The target is LptE from Arcobacteraceae, a component of the outer-membrane translocon for lipooligosaccharide transport. The site spans two helical stretches, neighbouring strands and adjoining loops, and the binder is an 80-residue miniprotein that meets it with two helices. All structures and outcomes here are computed, and none is measured.

Target sequence: MFKKTTLFLLLAIFFSSCGYKPSAYYAKEQLDKNVYVRVEIRANDPRNSILVKDAVTKILIQKIDSKLVDNEFEADVIMDLSIKSVSFNVLQYDKDGYNKLYKANVNLGVKYFTKGTGKTIRFDISGEYDFAIGQGVTLNDTHRFEAVSKASDMAVSELLSRVAVASFE

Starting binder, the first baseline: DDIRKRIEILQLIIIKMQRQLQEMQKEIKKKKKKLKNSNNKIERLLIKHQMKQLKKRKKKLQKIAKQAQRKLPPMIPQLD

Here is the predicted structure of the unmutated complex.
């Protein structure tokens, strides 16, 4: 039985975490950037564009520790989000032909420009959210807003990781 | 020094992605438990679709994390 060897391996893992202070310094430096965010509203689907804009803005505030600024000139980073599509598809009908299971899809284009480096990064993100509608209930704006919000949260949740990885080339 | 700072930031980002992967795995387990306890046909289909979606997203984030790890220099100790 190598009980002490296993304990030492666990302790070594904990000691590896002791490099926390330098990582916290660099994380703070990344988090202090001023970000100007613009979400493009599509003329052919303004209602869904407004729903996505509201959901994405809320999620970016919650997930980005950086400051959001109101003007492009004061920003260190300019992030343009374009709404490529918002859709609701039926996944399952009940026996009576009423819609019961839906999938919301949100696809966003991302343009991320860092003034300090002059780098522009472009990529797409997407999110999906499946939901059920109760018997006798029709799909309404409350259902759509919640579904778009959750699909957008999925799309944005990978945003910071993808930007960060692409910025280290 | 500039390269060293960039490496440390990349390591932090990788740690954040690994934490996010752990949270996604916990959510998949929670949905699997809910699926085991559900008798409603529509609820079961919903949970199955949600689990498939989470597994797909987890694989995508794992790929991004692998790409980030490949940008690190080979292991360590020569970074001193």

## Variant 1

Ile13Val with Gln53Ile renders the binder more potent in prediction, and both are kept. Val13 still rests on the target's Ala164. Ile53 gives up glutamine's hydrogen bond to the target's Glu128 backbone, but packs against Asp130 as well as Glu128 and Met154. That broader packing may help, as may a new salt bridge from binder Arg57 to target Glu158.

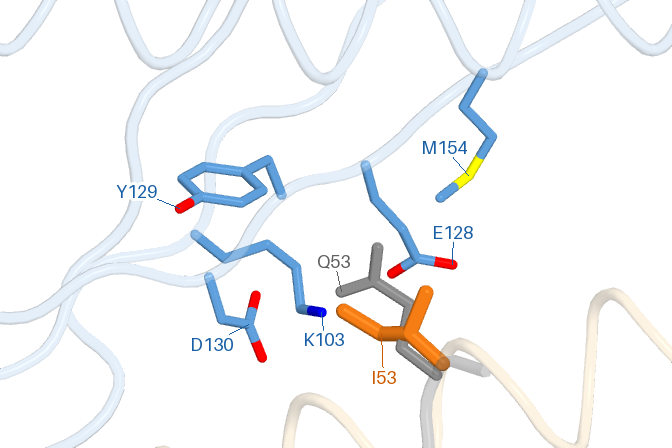
Gln53Ile beside Glu128, Asp130 and Met154, with the old side chain gray, the new one orange and target residues blue. Here and below, any dashes link polar atoms that lie close in one sampled model; some don't hold up in repeat predictions, and the text doesn't count them.

## Variant 2

With Leu10Phe and Ala68Val present, the binder's modelled hold loosens, so the baseline stands. Phe10 meets the target's Phe168 as leucine did, but Val68 only grazes target Val165, where alanine packed. The pose shifts, and binder Lys71 also loses Val165. The extra bulk may push the helices off their seat.

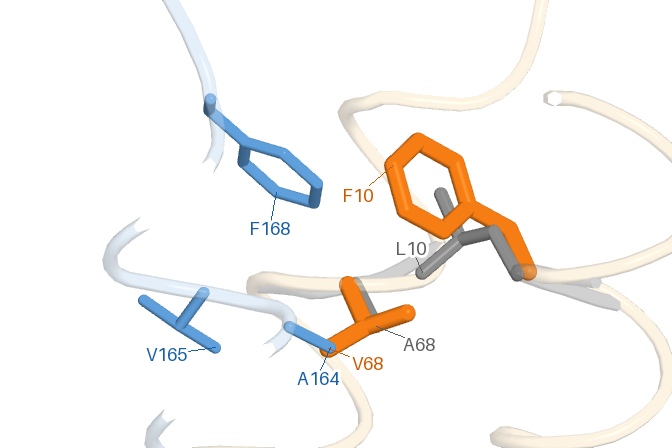
Leu10Phe and Ala68Val near target Ala164, Val165 and Phe168, with the old binder overlaid on the new pose.

## Variant 3

For Arg6Gln with Ile15Gln, predicted binding is essentially unchanged, and neither is kept. Gln6 still lies against the target's Phe168 but loses arginine's hydrogen bond to the Glu169 backbone, which therefore looks dispensable. Neither residue at binder position 15 makes steady contact.

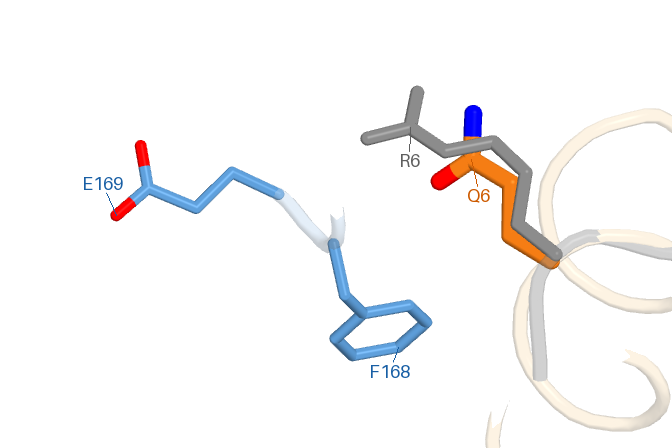
Arg6Gln near target Phe168 and Glu169, with the old binder overlaid on the new pose.

## Variant 4

Leu12Ile with Leu46Trp is judged highly detrimental to predicted binding and is dropped. The variant has no reliable docking arrangement. In the baseline, Leu12 has no steady partner, whereas Leu46 nestles against the target's Leu101, Asp130 and Phe131. I suspect tryptophan is too large there, though the mutations are not tested apart.

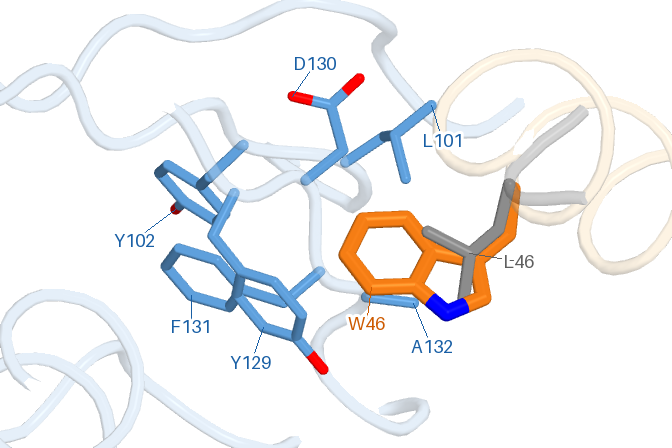
Leu46Trp near target Leu101, Asp130 and Phe131, with the variant overlaid on the earlier pose.

## Variant 5

With Leu46Gln and Gln50Phe installed, the binder is expected to be inferior, and the baseline stays. Polar Gln46 retains the target's Leu101 but loses Asp130 and Phe131. Phe50 cannot make glutamine's hydrogen bond to the target's Asp130 backbone and merely brushes that residue. Either loss could loosen the grip on this strand.

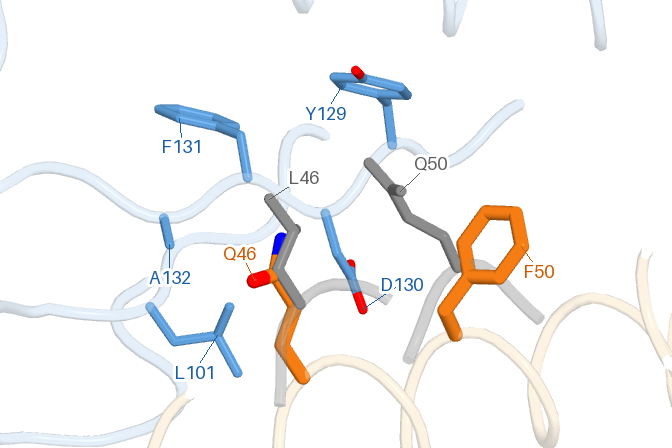
Leu46Gln and Gln50Phe beside target Leu101, Asp130 and Phe131.

## Variant 6

The variant carrying Leu45Ala and His49Tyr is predicted to bind more tightly and becomes the baseline. Ala45 largely withdraws from the target's Gln92, while Tyr49 adds target Leu91 to histidine's partners, Leu101 and Asp130. Binder Ile42 also settles onto Leu101. The larger ring plausibly covers this leucine patch better, with alanine perhaps making room.

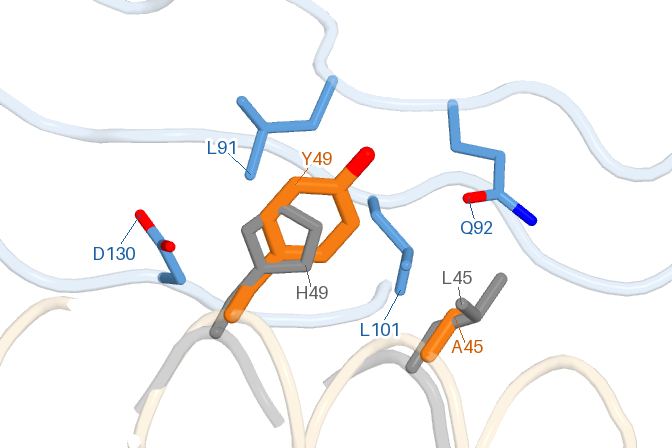
His49Tyr and Leu45Ala against target Leu91, Gln92, Leu101 and Asp130.

## Variant 7

Ile42Pro with Asp80Gln renders the binder far less potent in prediction, and both are discarded. No convincing complex emerges. Asp80, at the binder's tip, had no steady contact, while Ile42 lay against the target's Leu101. Proline is the likelier cause, since it offers less hydrophobic surface and can distort a helix.

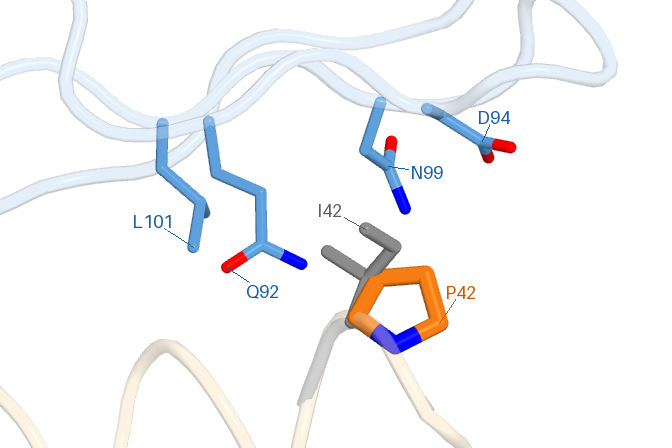
Ile42Pro near target Gln92 and Leu101, with the variant overlaid on the earlier pose.

## Variant 8

Given Ile9Gln, Lys16Asn and Met17Ile, the modelled hold tightens, and all three carry forward. Gln9 keeps isoleucine's contact with the target's Asp32 and adds a hydrogen bond to the Gln30 backbone. Asn16 and Ile17 preserve contacts with target Gln30 and Ser161, respectively. An amide may suit this polar edge, although the credit cannot be divided.

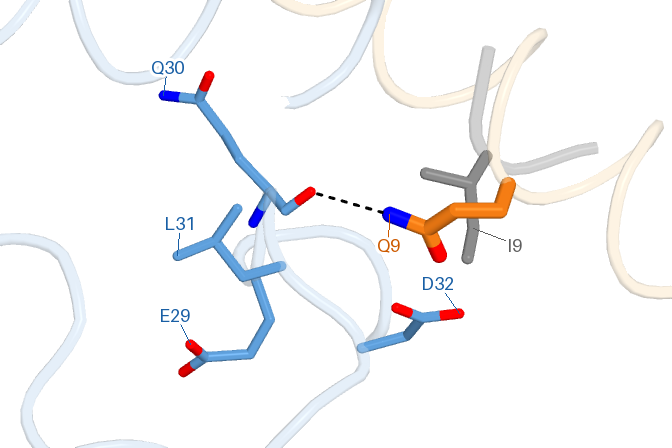
Ile9Gln beside target Gln30 and Asp32.

## Variant 9

For Leu10Met, Val13Tyr and Ile42Met, predicted binding falls sharply, so the baseline remains. Met10 stays on the target's Phe168. Tyr13 reaches beyond target Ala164 to Tyr26, Ala27 and Gln30 and hydrogen-bonds to Ser161, while Met42 spreads over residues around target Leu101. Yet binder Gln9 and Asn16 lose target Gln30, and binder Arg6 leaves Phe168. Tyrosine may be wedging the first helix away, despite its added contacts.

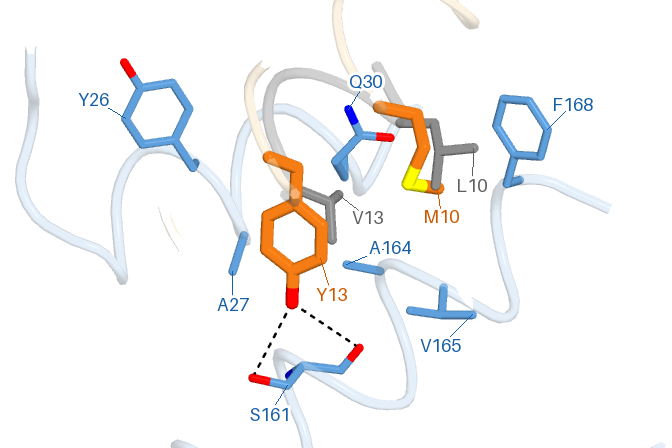
Val13Tyr and Leu10Met among target Tyr26, Gln30, Ser161, Ala164 and Phe168.

## Variant 10

Ile42Ala with Ile64Val comes out as severely detrimental to modelled binding and is set aside. The binder finds no dependable placement. Ile42 had covered the target's Leu101, and Ile64 its Ser161, Arg162 and Val165. Trimming both probably weakens two distant supports along the second helix.

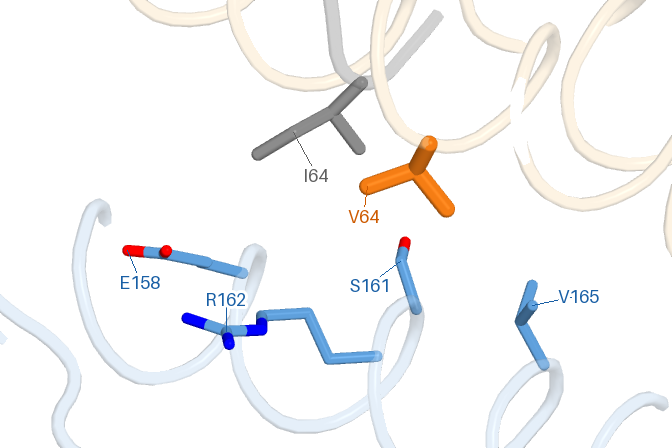
Ile64Val near target Ser161, Arg162 and Val165.

## Variant 11

With Leu10Val, Gln20Met and Gln50Asn installed, the binder is predicted to be far inferior, and none is retained. Its position on the target is uncertain. In the baseline, Leu10 contacts target Phe168, Gln20 hydrogen-bonds to target Ser161, and Gln50 to the target's Asp130 backbone. Valine and asparagine may fall short of their partners, and methionine lacks the amide.

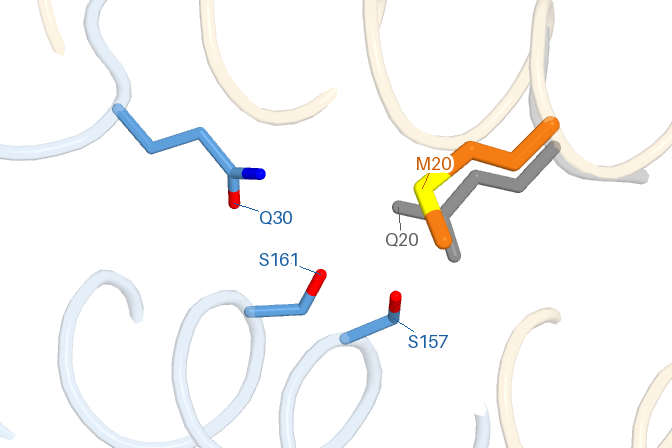
Gln20Met near target Gln30, Ser157 and Ser161, with the variant overlaid on the earlier pose.

## Variant 12

The Ile53Thr and Pro77Arg variant is computed to bind more tightly and takes over as the baseline. Thr53 trades some of isoleucine's packing for hydrogen bonds to the target's Lys103 and Asp130, while staying against Glu128. Threonine keeps the branched shape and adds a hydroxyl, which seems apt among these charges. Position 77 makes no steady contact either way, but nearby binder Met75 now reaches target Phe168, so Arg77 could contribute indirectly.

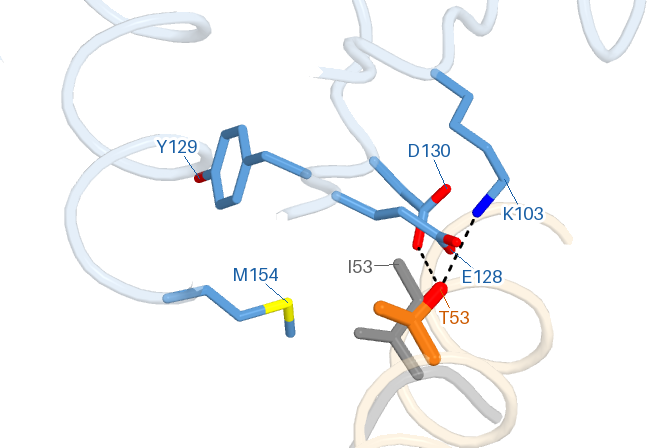
Ile53Thr among target Lys103, Glu128 and Asp130.

## Variant 13

Together, Thr53Leu, Ile64Phe and Ala68Met render the binder less potent in prediction, and the baseline is unchanged. Leu53 lies against the target's Glu128 and Met154 but forfeits both of threonine's hydrogen bonds. Phe64 keeps target Ser161 and Arg162, and Met68 keeps Val165, yet binder Ile17 and Lys71 lose packing on that same helix. Both lost polarity and crowding are plausible causes.

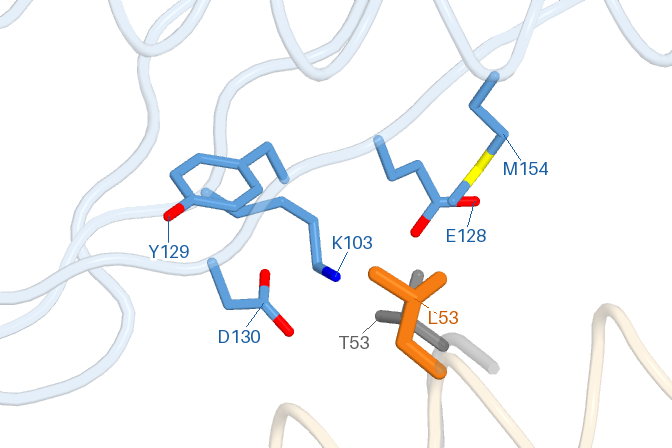
Thr53Leu near target Lys103, Glu128, Asp130 and Met154.

## Variant 14

With Ile15Tyr, Gln67Glu and Ala68Phe present, the expected hold loosens, and all are dropped. Tyr15 gains the target's Tyr26, Glu67 loses a glancing contact with target Val165, and Phe68 sits on Val165 in alanine's place. The pose moves, taking binder Ile17 and Ile64 off target Ser161, and Ile64 off Arg162 too. Again, bulk at 68 may be responsible.

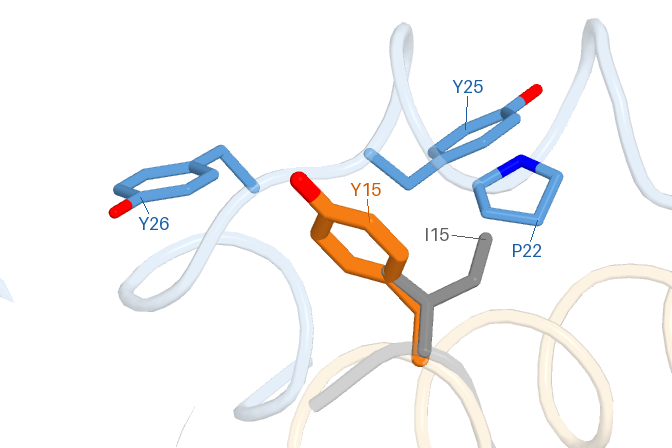
Ile15Tyr near target Pro22, Tyr25 and Tyr26, with the old binder overlaid on the new pose.

## Variant 15

For Arg6Lys with Arg19Met, computed binding hardly changes, so the baseline keeps both arginines. Lys6 loses a hydrogen bond to the target's Ser167 backbone and only skims Phe168. Met19 rests on target Tyr26 as arginine did, suggesting that this contact needs no charge.

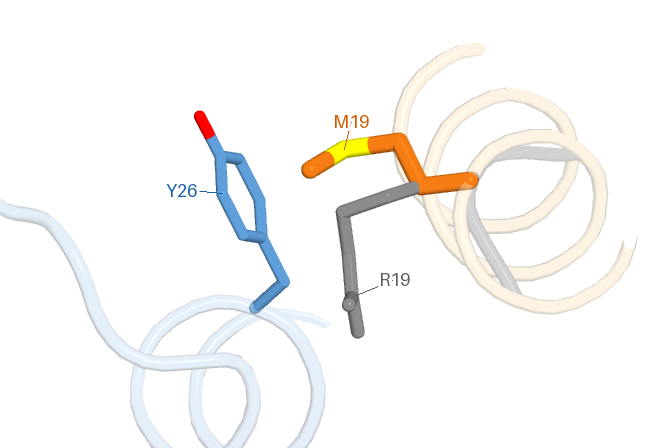
Arg19Met against target Tyr26.

## Variant 16

Gln11Lys, Arg57Gln and Leu61Phe are together judged beneficial to predicted binding and are kept. Position 11 has no steady contact before or after. Gln57 maintains packing on the target's Met154 and adds a hydrogen bond to its backbone. Where leucine only grazed target Ser161, Phe61 lies across Ser157, Glu158 and Ser161, apparently filling spare room. Binder Lys60 also gains a salt bridge to target Glu158 and a hydrogen bond to the Ser126 backbone.

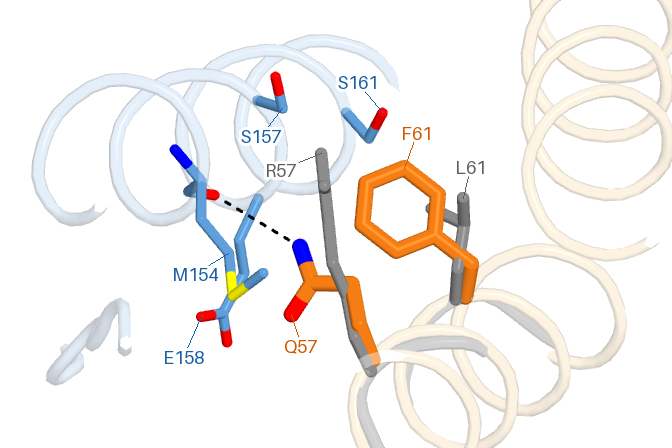
Arg57Gln and Leu61Phe along target Met154, Ser157, Glu158 and Ser161.

## What the target wants

Variant 16 is the best design overall, predicted to bind far better than the start, with a confidently modelled interface.

Final binder: DDIRKRIEQLKLVIINIQRQLQEMQKEIKKKKKKLKNSNNKIERALIKYQMKTLKKQKKKFQKIAKQAQRKLPPMIRQLD

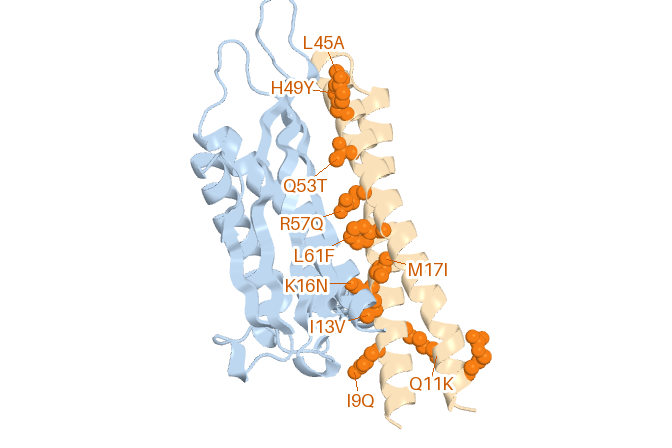
The final complex, with the target pale blue, the binder pale orange and side chains that differ from the start as orange spheres.

Because mutations always come in groups, preferences at single positions are inferences. On the target's strands, the predictions favor hydrophobic cover for Leu91, Leu101 and Phe131, supplied by binder Ile42, Leu46 and Tyr49. Beside that patch they favor polar partners: binder Gln50 for the target's Asp130 backbone, Thr53 for Lys103 and Asp130, and Lys56 for Glu128.

Along the target helix running from Met154 toward Phe168, they favor binder amides at 20 and 57, lysine at 60 opposite target Glu158, an aromatic ring at 61 and isoleucine at 64. Small side chains suit binder positions 13 and 68, facing target Ala164 and Val165. The target's Phe168 is flanked by binder Arg6, Gln9, Leu10, Lys71 and Met75, with positions 6 and 19 appearing tolerant of change.

The predictions argue against enlarging Val13 or Ala68, and every variant that replaces Leu10, Ile42, Leu46, Gln50 or Ile64 fares worse. New contacts appear to pay only when the binder's helices stay properly seated.